Student: The target is a bacterial rhodanese domain-containing protein: MYEITPAEAKARLEAGEAKLIDVRERVEWETARIEGSELVPMGDLRQELQRLEALAEESLLVIVCHHGVRSLRVVNWLRSQGVDNCVSMAGGIERWSTQVDAAVPRY

The starting antibody Fv is: VH: QVQLVQSGAEVKKPGSSVKVSCKASGGSFSKGHNSWVRQAPGQGLEWMGSIEPALRQTNYAQKFQGRVTITADESTSTAYMELSSLRSEDTAVYYCARVDYEYDDHWGQGTLVTVSS VL: DIQMTQSPSSVSASVGDRVTITCRASQGISDYLNWYQQKPGKAPKLLIYAADSLQSGVPSRFSGSGSGTDFTLTISSLQPEDFATYYCQQIYELLTFGQGTKVEIK

Here is the predicted structure of the unmutated complex.
Amino acid sequence: MYEITPAEAKARLEAGEAKLIDVRERVEWETARIEGSELVPMGDLRQELQRLEALAEESLLVIVCHHGVRSLRVVNWLRSQGVDNCVSMAGGIERWSTQVDAAVPRY
Amino acid sequence: QVQLVQSGAEVKKPGSSVKVSCKASGGSFSKGHNSWVRQAPGQGLEWMGSIEPALRQTNYAQKFQGRVTITADESTSTAYMELSSLRSEDTAVYYCARVDYEYDDHWGQGTLVTVSS
Amino acid sequence: DIQMTQSPSSVSASVGDRVTITCRASQGISDYLNWYQQKPGKAPKLLIYAADSLQSGVPSRFSGSGSGTDFTLTISSLQPEDFATYYCQQIYELLTFGQGTKVEIK
């Protein structure tokens, strides 16, 4: 399964079973973000691969972007690199804002 | 605003190769998904492959595996598509296309490649 | 590769008609489905992304719906400038286009 819904992602994060990795650019993250997320822009992912692999051994990596397209590509890439414990949050922060937490601004 | 400018039309013989360039201006090259799409005369759109420069990841349509090579040079904001072992049925207009992270859609003007003996 | 099958392959319709084009994926693709319009001699233009989201500057007579395997593009009231070929595209795994639907205005 390559995707997780925002509602399911929230449940896993609240249970301490997942880590939220935001692959947007810093300016996007500063505009709006999910509290507790870690920013790892797409351009930095190759350098962070070993660390992400280690994190994935302990927790599900929930990868998020604005609309879900970048994060789905990141999940496909991570799995091609041997990091299998990862999923893309469907609909991204846009859907998180509309369906889970309206306090996160839309932009 | 982002503009994509492709190299000019080419006439090639069967069995040869072609390399088409696509230069982006007005935007960040590394913040987009770069695809190559061709269209034979009177036919539909056919995706050939793509590159995600941030991840240095290329993907190819199964039909073109082994014949197509897609690369990108971030320093010049230029993507390249090379198709080898050309046949007459490879005669087509070749487009580069980008959809940036905000769903802004950009297409090059197209490059006609004619393969004839 | 995921195969995308469009129907019909062509339609001839009058100004003001409602036109419906369908696209079927060979496997589930969630809502990772785009619709493109292409006019003769021009590059394609994105109309709809994420199955039902209208691209900026696209008239509201265009709409998209569907998820999973079955998707629909609708033109609610056909205008003379809408004669074109329409393509669906999945972006769930790799990219693939449907074979296209040509809309001709009488």

Tutor: Every structure and outcome here is a computed prediction, not a laboratory measurement.

Student: I number each chain sequentially, prefixing binder residues with H: (heavy) or L: (light) and leaving target residues bare. H:Leu55 rests against Met42, Leu45 and Trp77. Does H:leucine 55 to valine improve or worsen binding?

Tutor: It worsens predicted binding, so the starting design remains our template, the best so far. Valine keeps Leu45 and Trp77 but seems too short to reach Met42. The H:Glu52 salt bridge to Arg73 also disappears.

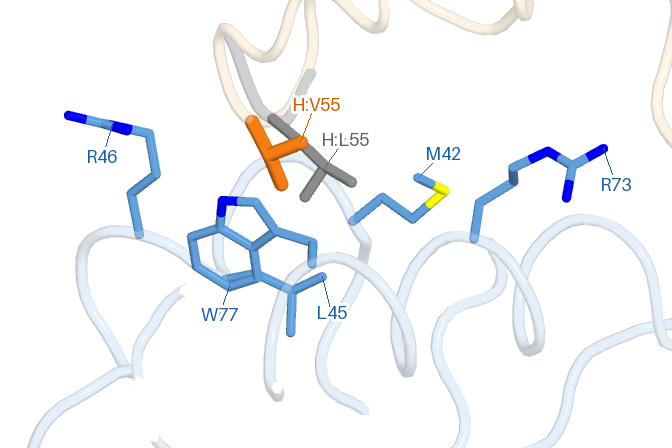
H:leucine 55 to valine near Met42, Leu45 and Trp77, with the old side chain gray, the new orange and target residues blue. The close-ups each come from a single predicted structure, whose polar contacts are dashed; the text follows the consensus of the predictions, so the two can differ.

Student: H:Glu102 sits near the similarly charged Glu28, and L:Tyr92 touches Leu72. Do H:glutamate 102 to lysine and L:tyrosine 92 to asparagine push affinity up or down?

Tutor: Neither direction, by prediction, so the template stays. Lysine finds no steady partner, and asparagine only grazes Glu3 and Leu72. Relief of repulsion may offset lost packing.

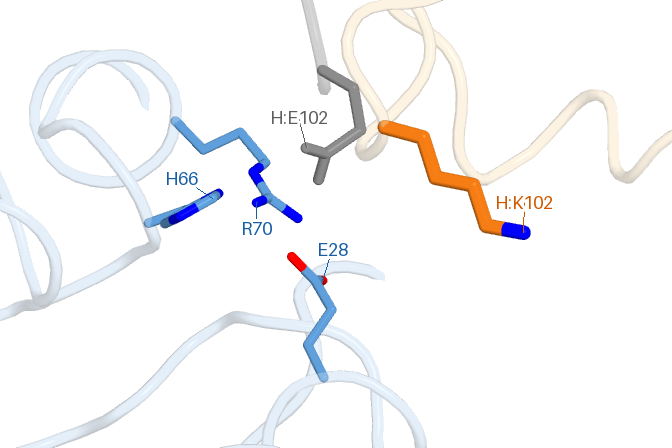
H:glutamate 102 to lysine near Glu28, His66 and Arg70.

Student: L:Tyr32 hydrogen-bonds to Glu3 and contacts Val69 and, like L:Tyr92, Leu72. What is expected from L:tyrosine 32 to glutamine with L:tyrosine 92 to valine?

Tutor: Probably diminished binding. Valine retains Leu72, while glutamine trades the ring's contacts for a hydrogen bond to the His67 backbone. Lost aromatic packing is a plausible cause, though neither replacement is isolated.

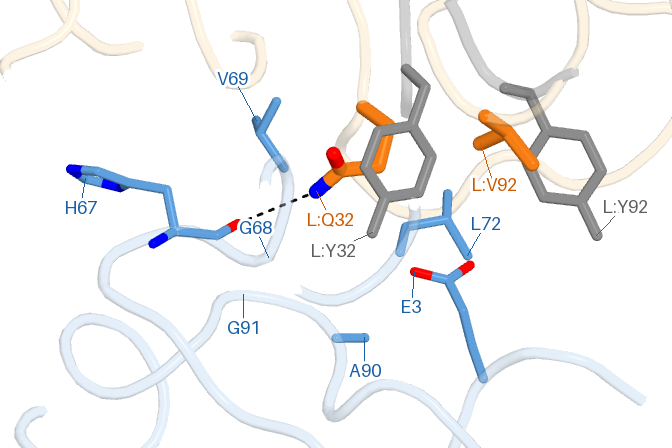
L:tyrosine 32 to glutamine and L:tyrosine 92 to valine near Glu3, Val69 and Leu72.

Student: L:Ser30 just brushes Glu3. Claim: L:serine 30 to aspartate makes a better binder. Agree or disagree?

Tutor: Agree, it is predicted to bind better and becomes the template. Aspartate forms a salt bridge with Arg95, apparently outweighing repulsion from Glu3. L:Tyr32 also gains contact with Gly68 and a hydrogen bond to the Gly91 backbone.

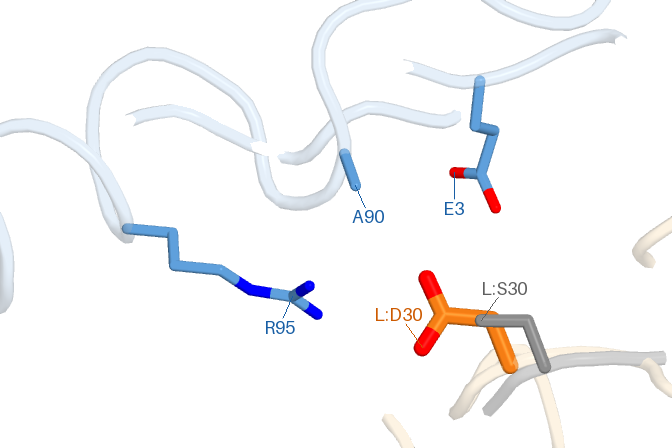
L:serine 30 to aspartate near Glu3 and Arg95.

Student: L:Asp30 and L:Asp31 both pair with Arg95. How do L:aspartate 30 to glutamate and L:aspartate 31 to asparagine alter recognition?

Tutor: Modelled recognition worsens. Glutamate keeps its salt bridge, but neutral asparagine cannot, and L:Tyr32 loses packing against Glu3 and Leu72. Either loss could matter.

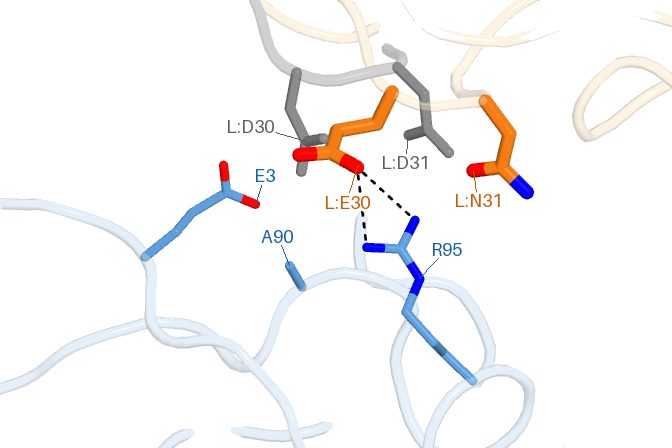
L:aspartate 30 to glutamate and L:aspartate 31 to asparagine near Glu3 and Arg95.

Student: H:Leu55 covers Met42, Leu45 and Trp77; H:Tyr101 touches Met42 and Arg70; H:Tyr103 meets His67 and Val69. Could H:leucine 55 to glycine, H:tyrosine 101 to histidine and H:tyrosine 103 to aspartate cost some grip?

Tutor: Yes, the predicted grip loosens greatly. Histidine keeps Arg70, but glycine hardly reaches the target and aspartate has no stable contact. Stripping two hydrophobic patches at once probably explains it.

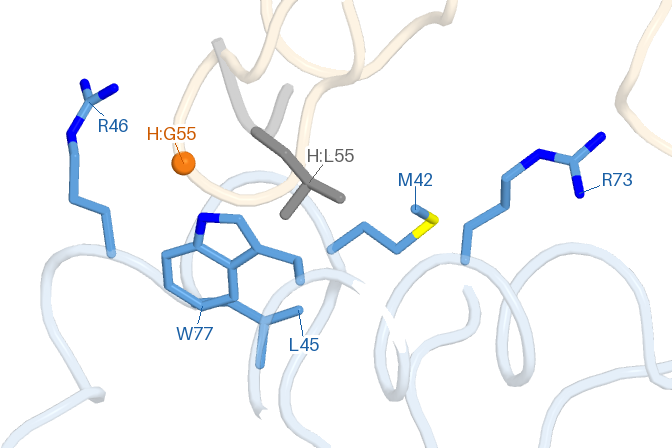
H:leucine 55 to glycine near Met42, Leu45 and Trp77.

Student: L:Asp30 bridges to Arg95 beside Glu3. Does L:aspartate 30 to phenylalanine improve or worsen binding?

Tutor: It worsens computed binding. The ring lies against Glu3, but the salt bridge goes, and L:Tyr32 loses Val69 and its Gly91 bond. Charge seems more useful here than bulk.

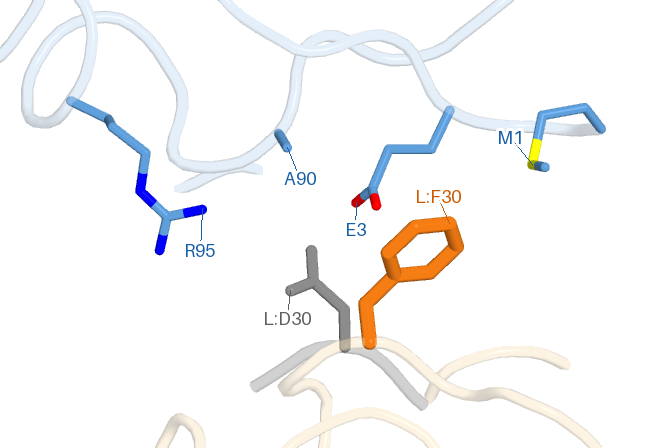
L:aspartate 30 to phenylalanine near Glu3 and Arg95.

Student: H:Tyr101 contacts Met42 and Arg70, while H:Glu102, near Glu28, hydrogen-bonds to His66. Do H:tyrosine 101 to lysine and H:glutamate 102 to aspartate push affinity up or down?

Tutor: Sharply up, in the prediction, and both enter the template. Lysine lies against Glu28 and Arg70. Aspartate forms a salt bridge with Arg70, touches Val69 and hydrogen-bonds to the backbones of His67 and Arg70. The shorter acid seems to fit this loop-to-helix junction, and lysine may complement Glu28, but the credit belongs to the pair.

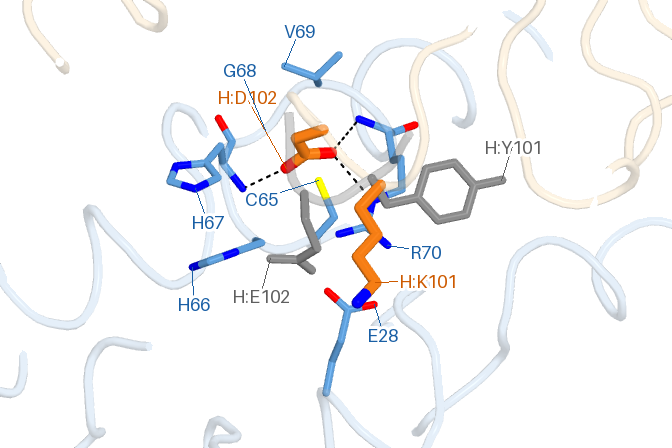
H:tyrosine 101 to lysine and H:glutamate 102 to aspartate near Glu28, His67 and Arg70, with the old binder laid onto the new pose.

Student: H:Lys31 pairs with Glu25, H:Gln57 touches Trp77, and L:Leu95 has no steady partner. What is expected from H:lysine 31 to leucine, H:glutamine 57 to phenylalanine and L:leucine 95 to tyrosine?

Tutor: Probably unchanged binding, so none is kept. Leucine meets Glu25 and Met42, phenylalanine spans Asn76, Trp77 and Ser80, and tyrosine hydrogen-bonds to Arg73. Losing the Glu25 salt bridge may cancel these gains.

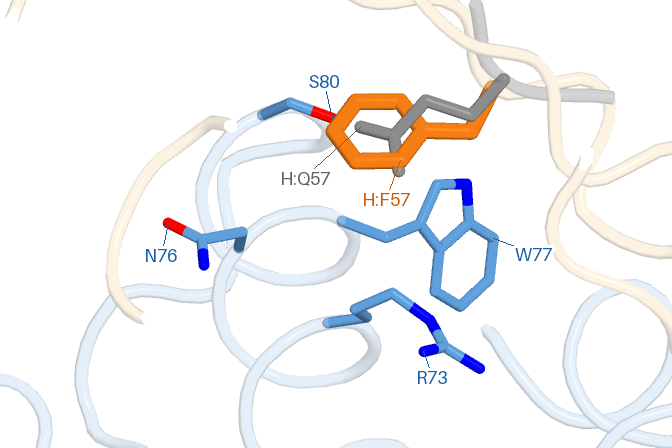
H:glutamine 57 to phenylalanine near Asn76, Trp77 and Ser80.

Student: L:Asp30 and L:Asp31 hold Arg95, and the framework's L:Tyr49 skims His67. Claim: L:aspartate 30 to proline, L:aspartate 31 to glutamate and L:tyrosine 49 to tryptophan together beat the template. Agree or disagree?

Tutor: Disagree; predicted binding is about equal, and the template stands. Proline gives up one salt bridge, glutamate keeps the other, and tryptophan settles against His67, perhaps compensating.

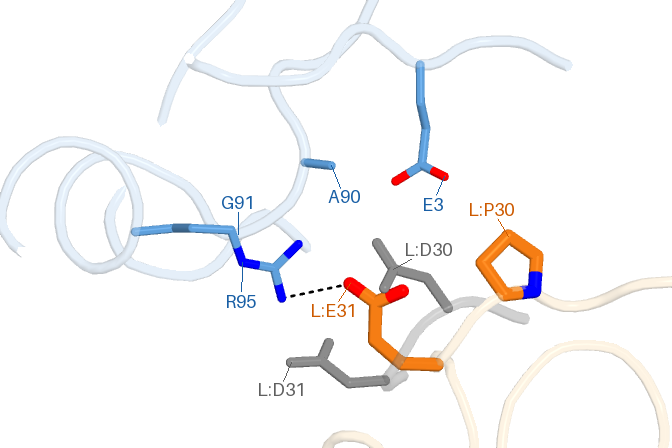
L:aspartate 30 to proline and L:aspartate 31 to glutamate near Glu3 and Arg95.

Student: H:Lys101 touches Glu28 and Arg70, H:Tyr103 covers His67 and Val69, and L:Tyr49 grazes His67. How do H:lysine 101 to asparagine, H:tyrosine 103 to leucine and L:tyrosine 49 to serine alter recognition?

Tutor: Predicted recognition worsens. Asparagine keeps Glu28 and hydrogen-bonds to Arg70, but leucine retains only His67, and serine makes no lasting contact. Losing the rings or the positive charge could be responsible.

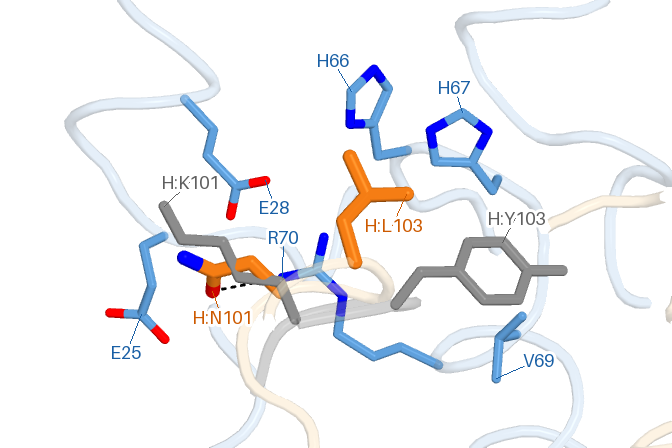
H:lysine 101 to asparagine and H:tyrosine 103 to leucine near Glu28, His67, Val69 and Arg70.

Student: L:Asp31 forms a salt bridge with Arg95. Could L:aspartate 31 to threonine cost some grip?

Tutor: No, the modelled grip stays as before, as does the template. Threonine hydrogen-bonds to Arg95, which may suffice while L:Asp30 supplies the charge. The earlier asparagine made no such bond.

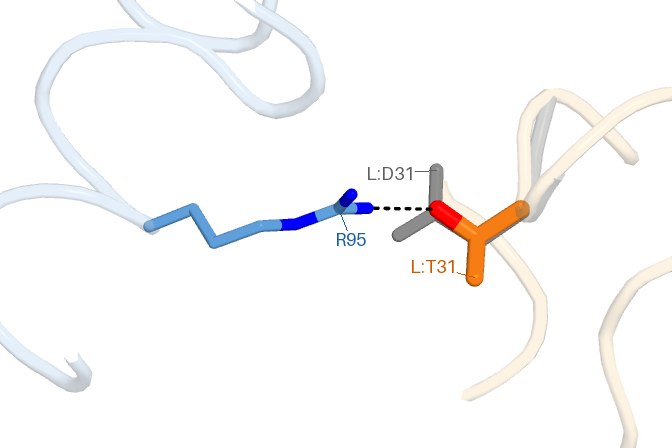
L:aspartate 31 to threonine beside Arg95.

Student: H:Leu55 contacts Met42, Leu45 and Trp77; L:Asp31 pairs with Arg95; L:Tyr32 engages Glu3, Gly68, Val69 and Gly91. Do H:leucine 55 to glutamate, L:aspartate 31 to alanine and L:tyrosine 32 to glutamate improve or worsen binding?

Tutor: They worsen predicted binding severely. The binder's placement is too uncertain for contacts to explain why. Plausibly, acids suit neither the hydrophobic patch nor the neighbourhood of Glu3.

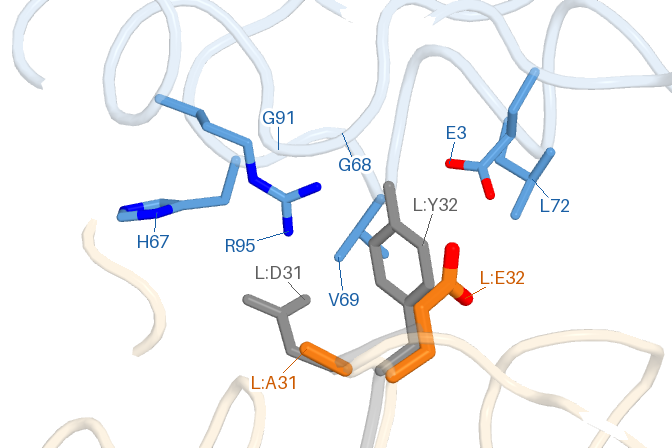
L:tyrosine 32 to glutamate and L:aspartate 31 to alanine near Glu3, Val69 and Arg95, with the variant laid onto the template's pose.

Student: H:Arg56 leans against Arg46, another positive residue. Does H:arginine 56 to proline push affinity up or down?

Tutor: Neither, the predictions suggest, so arginine stays. Proline only brushes Arg46 and Trp77. Removing the repulsion may be balanced by H:Leu55 losing Met42 and its backbone hydrogen bond to Trp77.

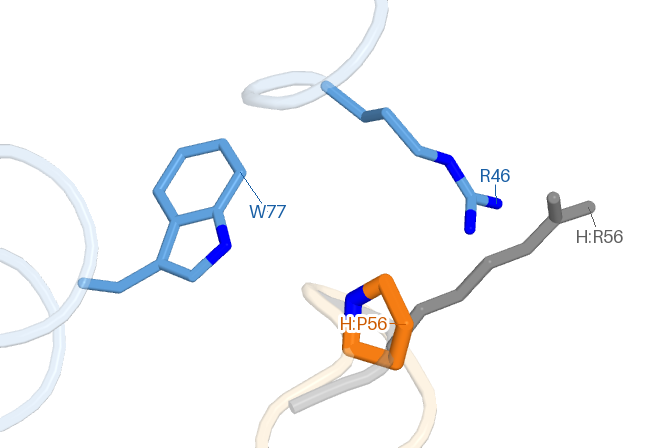
H:arginine 56 to proline near Arg46 and Trp77.

Student: H:Glu52 now scarcely reaches Met42 and Arg73, H:Gln57 touches Trp77, and L:Tyr92 meets Glu3 and Leu72. What is expected from H:glutamate 52 to leucine, H:glutamine 57 to phenylalanine and L:tyrosine 92 to phenylalanine?

Tutor: Probably improved binding, and all three join the template. H:Leu52 nestles against Met42, H:Phe57 covers Asn76, Trp77 and Ser80, and L:Phe92 keeps tyrosine's contacts. The L:Ile91 backbone gains a hydrogen bond to Arg73. Broader hydrophobic packing likely helps, but H:Phe57 also appeared in a neutral round, so no single replacement earns the credit.

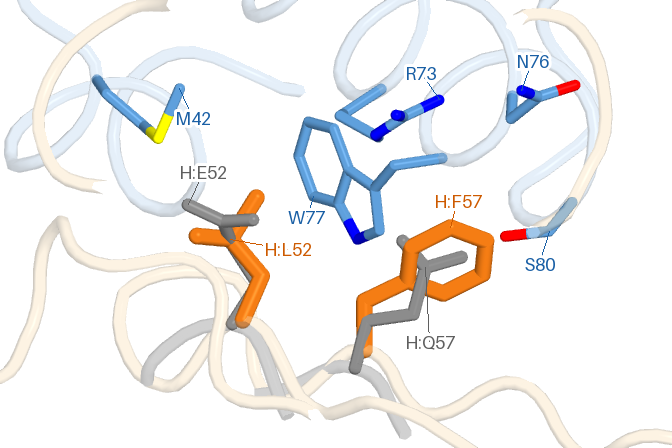
H:glutamine 57 to phenylalanine and H:glutamate 52 to leucine near Met42, Asn76, Trp77 and Ser80.

Student: Which design is best overall?

Tutor: This template, carrying H:Leu52, H:Phe57, H:Lys101, H:Asp102, L:Asp30 and L:Phe92. Its interface is confidently modelled, and it is predicted to bind far better than the start: VH: QVQLVQSGAEVKKPGSSVKVSCKASGGSFSKGHNSWVRQAPGQGLEWMGSILPALRFTNYAQKFQGRVTITADESTSTAYMELSSLRSEDTAVYYCARVDKDYDDHWGQGTLVTVSS VL: DIQMTQSPSSVSASVGDRVTITCRASQGIDDYLNWYQQKPGKAPKLLIYAADSLQSGVPSRFSGSGSGTDFTLTISSLQPEDFATYYCQQIFELLTFGQGTKVEIK

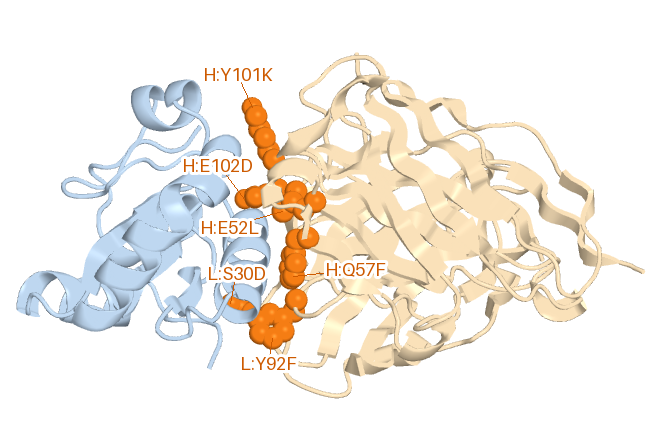
The final complex, with the target pale blue, the binder pale orange and side chains that differ from the start as orange spheres.

Student: What does this target want from a binder?

Tutor: The predictions favor hydrophobic side chains at H:52, H:55 and H:57 over Met42, Leu45 and Trp77, with leucine's reach at H:55. They favor lysine at H:101 together with aspartate at H:102, facing Glu28, His67 and Arg70. Around Arg95, they prefer aspartate at L:30, supported by an acid or a hydrogen-bonding threonine at L:31.

They also favor keeping the tyrosines at L:32 and H:103 around Val69, though that evidence comes from combined replacements. They argue against shrinking H:55, trading the L:30 acid for an aromatic ring and, less certainly, putting acids at H:55, H:103 or L:32.